Designing a nanobody against small, acid-soluble spore protein I

The target is small, acid-soluble spore protein I from Bacillales, possibly just one domain of it. The site is largely helical, with hydrophobic side chains bordered by polar and charged ones, and the nanobody approaches it mainly through its CDR2 and CDR3 loops.

Target sequence: MNFDIRGAVIHNIHTMNPQQLQELVVDSIQQGEEKLLPGLGVLFEVIWKNSSDAERNQLIETLHEALPK

Starting nanobody: QVKLEESGGGSVQTGGSLRLTCAASGRTSIIKAMGWFRQAPGKEREFVSGIVWANGNTGYADSVKGRFTISRDNAKNTVDLQMNSLKPEDTAIYYCAAARHPFLLSLEDDYDYWGQGTQVTVSS

In silico complex, binder last:
Amino acid sequence: MNFDIRGAVIHNIHTMNPQQLQELVVDSIQQGEEKLLPGLGVLFEVIWKNSSDAERNQLIETLHEALPK
Amino acid sequence: QVKLEESGGGSVQTGGSLRLTCAASGRTSIIKAMGWFRQAPGKEREFVSGIVWANGNTGYADSVKGRFTISRDNAKNTVDLQMNSLKPEDTAIYYCAAARHPFLLSLEDDYDYWGQGTQVTVSS
């Protein structure tokens, strides 16, 4: 078994329902600790790999519009 | 803001069982995972077991898989560690820990709150 961050995070959360996943994301962002960034990165990667081209475009538009300047 | 208190430690012979309990108090709503670590004399503290609070998903160190079981009680804000088939190598101070996120269970630095520890001694 791999002890990489990707595998560990997915293992811990894979049975969460959408409400639990939303709470996880909101709480992780509100805590604001840098050590949570790799976990949030894993979540984004899973979303990206499993999204359609249209969904990906929308994600990128949101990101582009939200970045400073 | 969170206080953790371990109980259930003690002495037992090889092959015996013990059940540890950790009770959380204070602002327990921020707890997203709980775990057990242990430290034998002269060794670094090591992960034993952890549990994700929301969904009950668990993790175990290889050295305890099949012998130890972690469980939680959401209503009481407690986590238990059932330790069966104990060996002298399991002798250590066992610490309860709590984290404000469930991403990783096995990394000591991810746990924000710690108990004072309870001694487990397994004699031959």

All structures and outcomes here are computed by a structure prediction model, not measured, and real binding may differ. Residues are numbered sequentially along each chain, without an antibody numbering scheme. Every replacement is made in the nanobody and compared with the current lead, which at first is the starting design.

1. What happens to binding in the p.Phe103Leu variant? It is predicted to go down. In the current lead, Phe103 of CDR3 sits among target Val9, Leu24, Ser28, Leu36, Gly39, Leu40 and Leu43, and its backbone hydrogen-bonds to target Asn12. With leucine, the model cannot place the nanobody reliably. Leucine is hydrophobic too, but probably lacks the size and flat shape to fill this pocket. Phe103 stays.

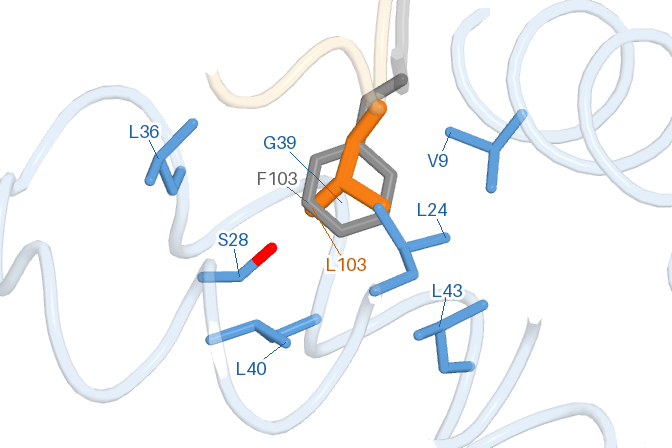
The p.Phe103Leu replacement, with the old side chain in gray, the new one in orange and target residues, including Val9, Leu24, Leu36 and Leu43, in blue. In every panel, a dashed line is a polar contact in that particular model; the description keeps to bonds found in a majority of the models.

2. Is p.His101Asn deleterious to binding? No, it is predicted to be advantageous. His101 of CDR3 rests against target Leu36. Asparagine keeps that contact and adds a hydrogen bond to target Ser28, suggesting that a compact amide suits this polar edge of the pocket. The gain comes despite lost packing of nanobody Asn57 and Leu105 on target Asn12, and of nanobody Pro102 on target Met16. This variant becomes the current lead.

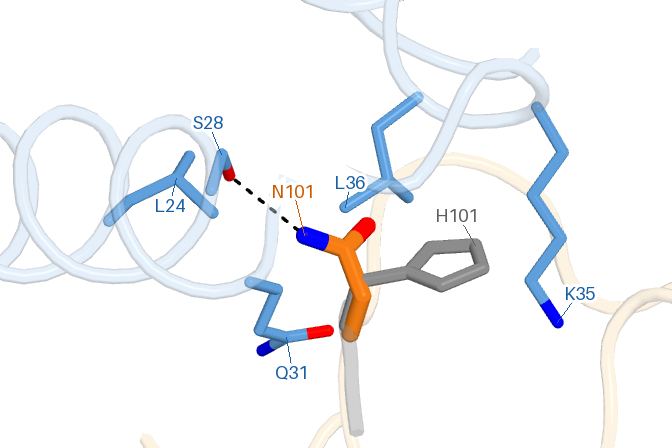
The p.His101Asn replacement beside target Leu24, Ser28, Gln31, Lys35 and Leu36.

3. Would the p.Leu105Ala variant bind more weakly than the current lead, or more strongly? Much more weakly, the model predicts. Leu105 of CDR3 only grazes target Asn12, yet the alanine variant yields no dependable complex. So light a contact does not explain the loss; the leucine may help hold the loop in shape. Leu105 is kept.

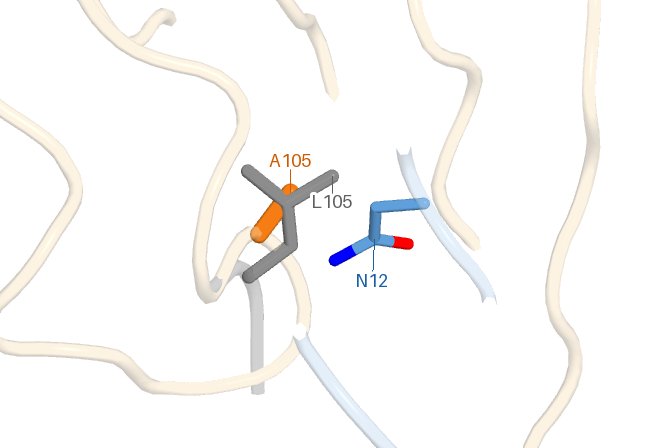
The p.Leu105Ala replacement near target Asn12.

4. Do p.Ala54Val and p.Asp110Met together tend to improve or spoil binding? They are predicted to improve it. In CDR2, Ala54 makes a backbone hydrogen bond to target Gln20, whereas valine packs against target Met16 and Gln20. In CDR3, Asp110 hardly reaches target Lys35, whereas methionine lies against it. Elsewhere, nanobody Leu105 regains its packing on target Asn12, and nanobody Asn57 loses a hydrogen bond to target His14. Added nonpolar contact plausibly helps, though neither replacement can be credited alone. Both enter the current lead.

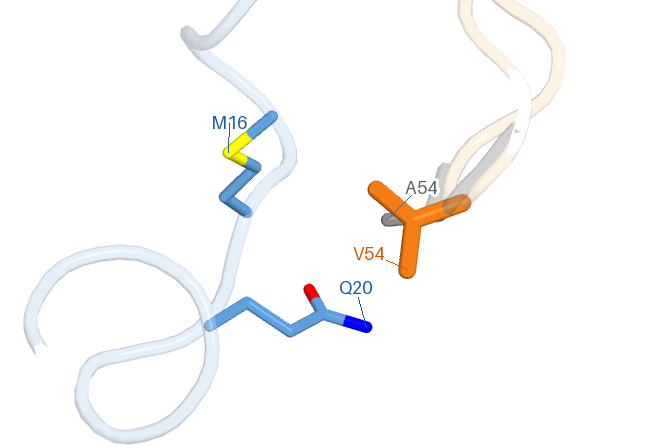
The p.Ala54Val replacement beside target Met16 and Gln20.

5. Does the pair p.Phe103Tyr and p.Leu104Phe favour or disfavour binding? It disfavours binding in the prediction. Tyr103 keeps most of the pocket contacts and adds a hydrogen bond to target Ser28, but no longer packs on target Leu40. Phe104 retains the leucine's contacts with target Phe3, Ile5 and Val9 and also reaches target Ala8 and Pro38. Burying a hydroxyl may be costly, or the larger ring at 104 may fit awkwardly; this trial cannot separate the two. Neither is adopted.

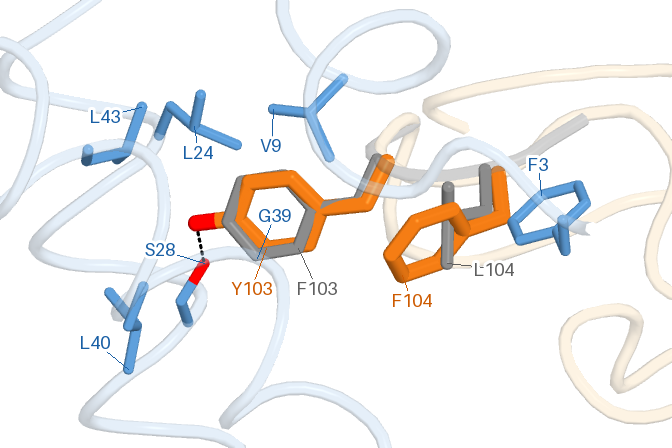
The p.Phe103Tyr and p.Leu104Phe replacements among target Phe3, Val9, Leu24, Ser28, Leu40 and Leu43.

6. How does binding change with p.Phe103Ser? It is expected to fall sharply. The phenylalanine ring spans the pocket from target Val9 to Leu43, and with serine the model finds no convincing placement. A small polar side chain would presumably leave those hydrophobic walls uncovered. The current lead stands.

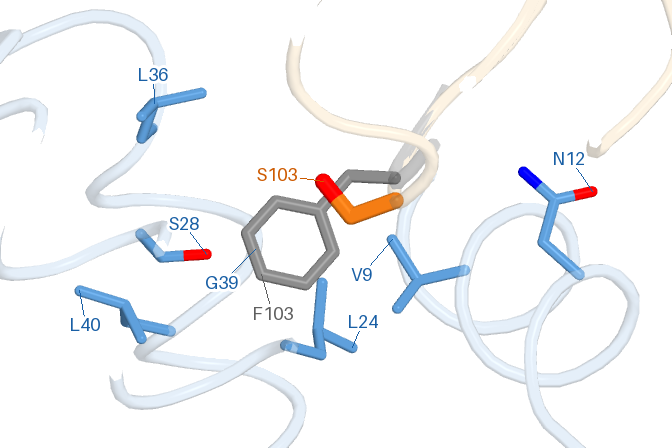
The p.Phe103Ser replacement among target Val9, Asn12, Leu24, Leu36 and Leu40.

7. Is p.Met110Gln harmful to binding? Yes, it is predicted to be. Met110 packs against target Lys35, while glutamine only brushes target Lys35 and Leu36. The two side chains are similar in length, so the difference probably lies in polarity: methionine suits the hydrocarbon stem of a lysine better than an amide does. Met110 remains.

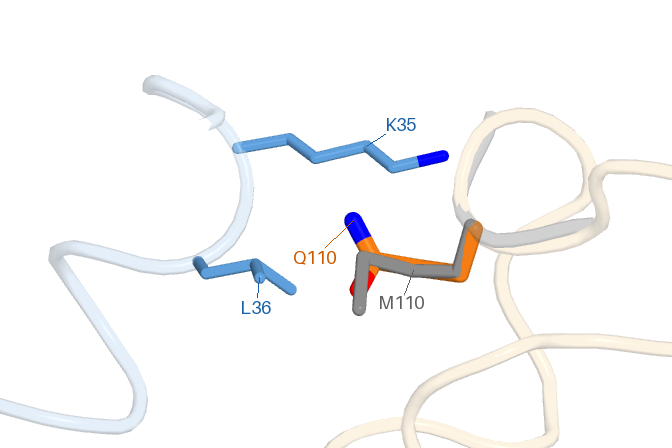
The p.Met110Gln replacement near target Lys35 and Leu36.

8. Would p.Phe103Asn make binding weaker or stronger? Far weaker, according to the model. In place of a ring enclosed by target valine and leucine side chains, the variant offers a short amide, and no reliable complex emerges. The pocket probably has too few polar partners for it, and asparagine cannot fill the space. The current lead keeps Phe103.

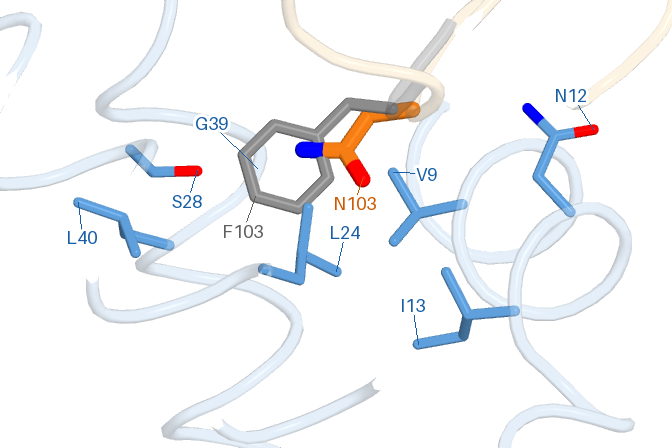
The p.Phe103Asn replacement among target Val9, Asn12, Ile13, Leu24 and Leu40.

9. Does p.Asp109Glu tend to improve or spoil binding? It seems to do neither in the prediction. Asp109 of CDR3 hydrogen-bonds to target Lys35 through its backbone, and glutamate does the same. A main-chain contact need not depend on side-chain length, which would explain the tie. Asp109 stays.

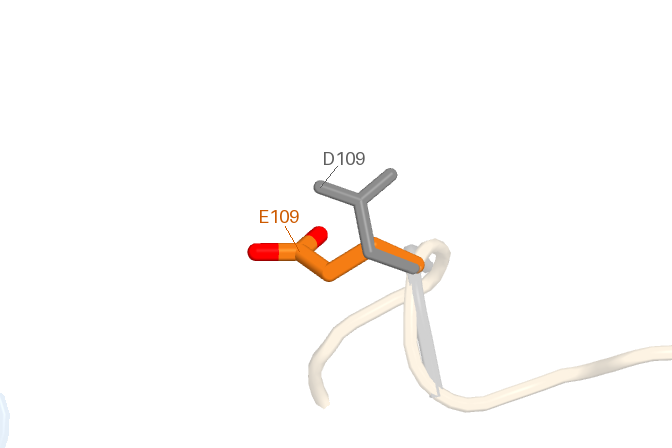
The p.Asp109Glu replacement, with no target residue close enough to be drawn.

10. Does p.Asn57Ala favour or disfavour binding? It is predicted to favour it. Asn57 of CDR2 hydrogen-bonds to the backbone of target His11. Alanine gives up that bond and packs on target Asn12, while nearby nanobody Asn55 gains packing on target Met16. The smaller side chain may let CDR2 settle more snugly, which could outweigh a hydrogen bond that has to compete with water. Ala57 joins the current lead.

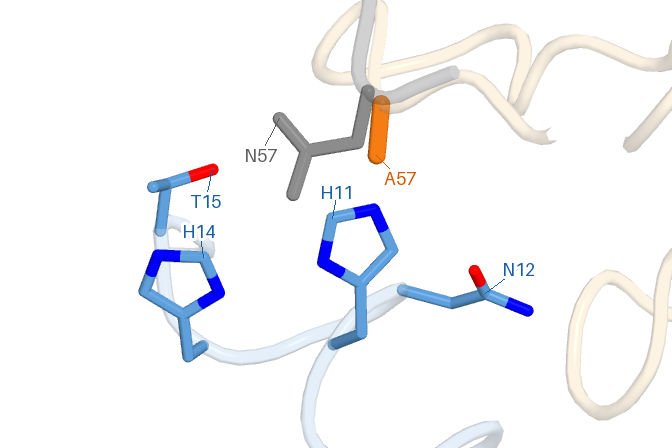
The p.Asn57Ala replacement beside target His11, Asn12, His14 and Thr15.

11. What happens to binding when p.Phe103Ser is tried again, now alongside Ala57? Predicted binding drops steeply. Phe103 has the same pocket contacts as before, and serine again leaves the model without a trustworthy arrangement. The change in CDR2 apparently cannot make up for an emptied pocket. The replacement is discarded.

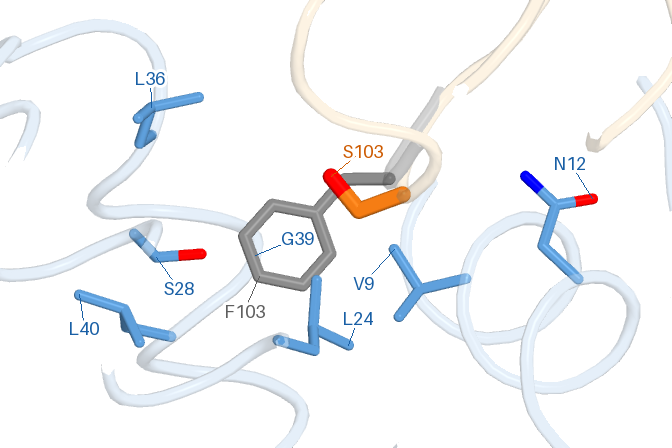
The p.Phe103Ser replacement in the Ala57 background, among target Val9, Leu24, Ser28, Leu36 and Leu40.

12. Is the combination of p.Ala57Asn and p.Met110Asp deleterious to binding? Yes, in the model it is. Both restore starting residues. Asn57 trades packing on target Asn12 for the hydrogen bond to the backbone of target His11, and Asp110 is scarcely in touch with target Lys35 despite their opposite charges. Nanobody Asn55, Leu104 and Leu105 also lose packing on target Met16, Phe3 and Asn12, respectively. The result agrees with trials 7 and 10, although each replacement's share is unknown. Ala57 and Met110 are retained.

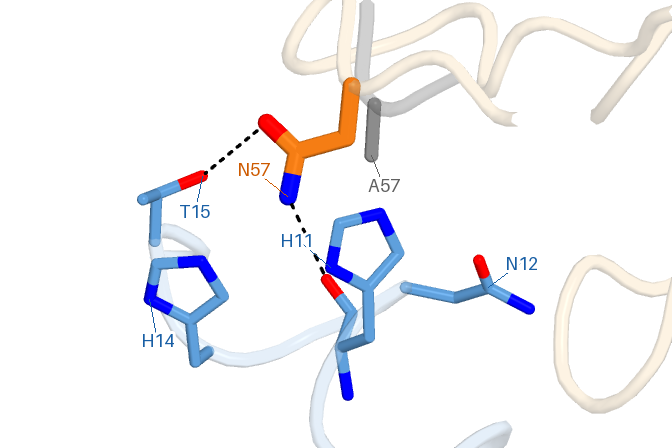
The p.Ala57Asn replacement beside target His11, Asn12, His14 and Thr15.

13. Would the p.Asn101Phe variant bind more weakly or more strongly? It is expected to bind much more weakly. Phenylalanine packs against target Asp27, Ser28, Gln31 and Leu36, but cannot make the asparagine's hydrogen bond to Ser28. Neighbouring nanobody Arg100 exchanges its backbone hydrogen bond to target Gln31 for a side-chain one and comes close to the like charge of target Lys35. Nanobody Phe103 loses packing on target Leu40, and nanobody Asn55 on target Met16. A bulky ring at this polar edge seems to disturb the surrounding fit, consistent with asparagine also outdoing histidine. Asn101 stays.

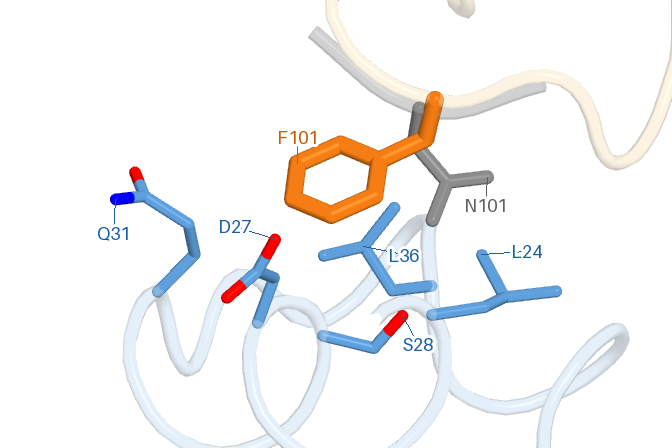
The p.Asn101Phe replacement among target Leu24, Asp27, Ser28, Gln31 and Leu36.

14. Does p.Leu104Gly tend to improve or spoil binding? It is predicted to spoil it badly. Leu104 of CDR3 covers target Phe3, Ile5 and Val9, whereas glycine makes only faint contact with target Phe3 and Asn12. Nanobody Phe103 also loses its backbone hydrogen bond to target Asn12. Glycine probably both uncovers a hydrophobic patch and loosens the loop. The current lead keeps its leucine.

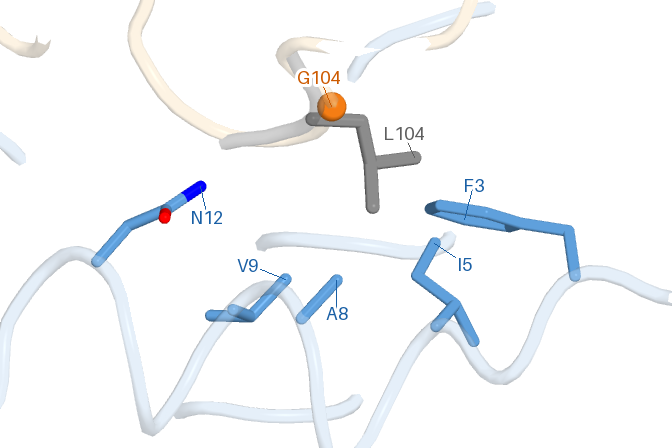
The p.Leu104Gly replacement near target Phe3, Ile5, Ala8, Val9 and Asn12.

15. Does p.Leu107Val favour or disfavour binding? Neither, as far as the model can tell. Leu107 of CDR3 packs on target Phe3, and so does valine. Either aliphatic side chain seems sufficient for this contact. With no clear gain, Leu107 is kept.

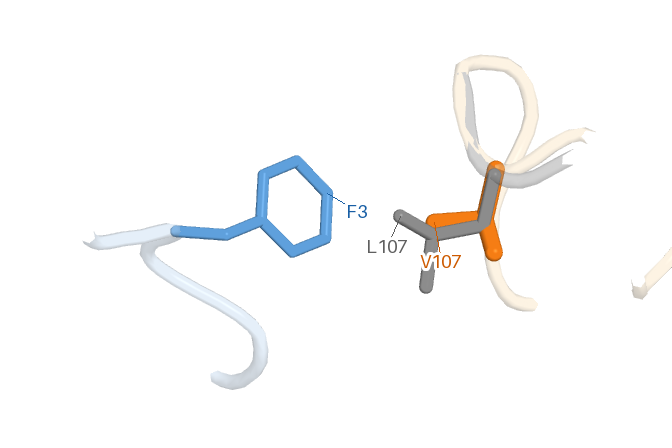
The p.Leu107Val replacement beside target Phe3.

16. What happens to binding in the p.Tyr111Lys variant? It is predicted to go down a long way. Tyr111 of CDR3 has no consistent contact with the target, yet with lysine the model cannot settle on a complex. The contacts offer no explanation; one possibility is that the ring supports CDR3 from within the nanobody. Tyr111 remains.

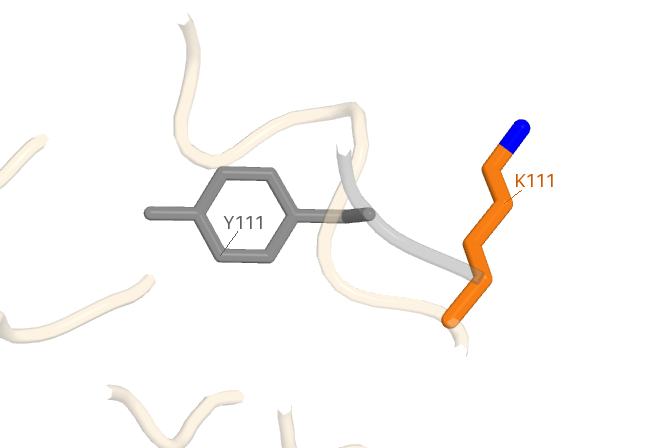
The p.Tyr111Lys replacement, with no target residue near enough to be shown.

17. Are p.Asp109Ser and p.Asp112Thr together deleterious to binding? No, the pair is predicted to be about neutral. Ser109 preserves the backbone hydrogen bond to target Lys35. Asp112 of CDR3 forms a salt bridge with that lysine but also lies near the like-charged target Glu33; threonine has no lasting contact with the target. Losing an attraction and a repulsion may roughly cancel. Meanwhile, nanobody Arg100 gains packing on target Gln31, and nanobody Leu107 loses it on target Phe3. The current lead is unchanged.

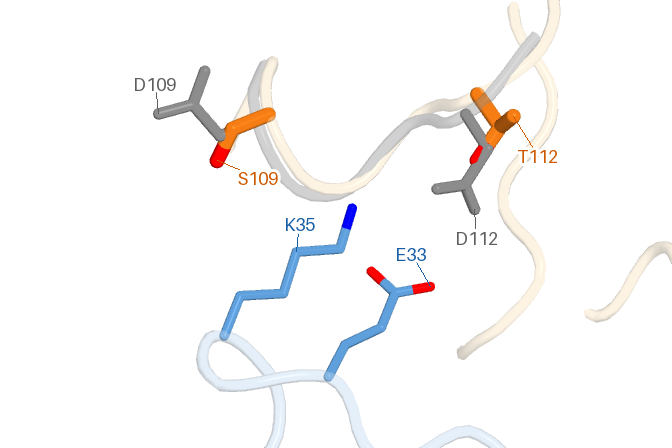
The p.Asp109Ser and p.Asp112Thr replacements near target Glu33 and Lys35.

The best design overall is the one from trial 10, carrying p.Ala54Val, p.Asn57Ala, p.His101Asn and p.Asp110Met. It is predicted to bind far better than the starting design, and its interface is modelled with confidence.

Final nanobody: QVKLEESGGGSVQTGGSLRLTCAASGRTSIIKAMGWFRQAPGKEREFVSGIVWVNGATGYADSVKGRFTISRDNAKNTVDLQMNSLKPEDTAIYYCAAARNPFLLSLEDMYDYWGQGTQVTVSS

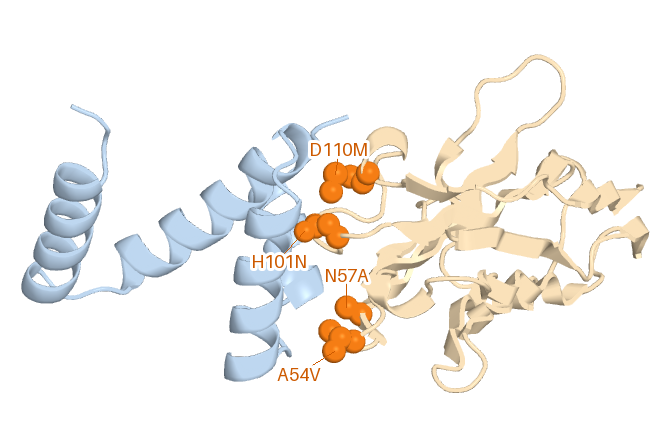
The whole final complex, with the target in pale blue, the nanobody in pale orange and the side chains that differ from the start as orange spheres.

What does this target want from a binder? Above all, the predictions favour phenylalanine at nanobody position 103, filling the pocket lined by target Val9, Leu24, Leu36, Leu40 and Leu43. Beside it, they favour leucine at 104 over target Phe3, Ile5 and Val9, and a compact polar asparagine at 101 to hydrogen-bond with target Ser28.

Around this core, they favour alanine at nanobody position 57 against target Asn12 and methionine at 110 along target Lys35. Valine at 54 packs on target Met16 and Gln20, though it is never tested alone. Nanobody Asn55, Thr58, Arg100 and Pro102 supply further polar contacts but are never varied. Position 107 tolerates valine and 109 glutamate, and serine at 109 with threonine at 112 makes little predicted difference.

The predictions argue against smaller or polar side chains at 103, a bulky ring at 101, glycine at 104 and the polar residues tried at 110. They also favour keeping nanobody Leu105 and Tyr111, which matter more than their contacts suggest. Throughout, extra contacts or hydrogen bonds are no guarantee of better predicted binding: each side chain needs to match the size and polarity of the spot it occupies.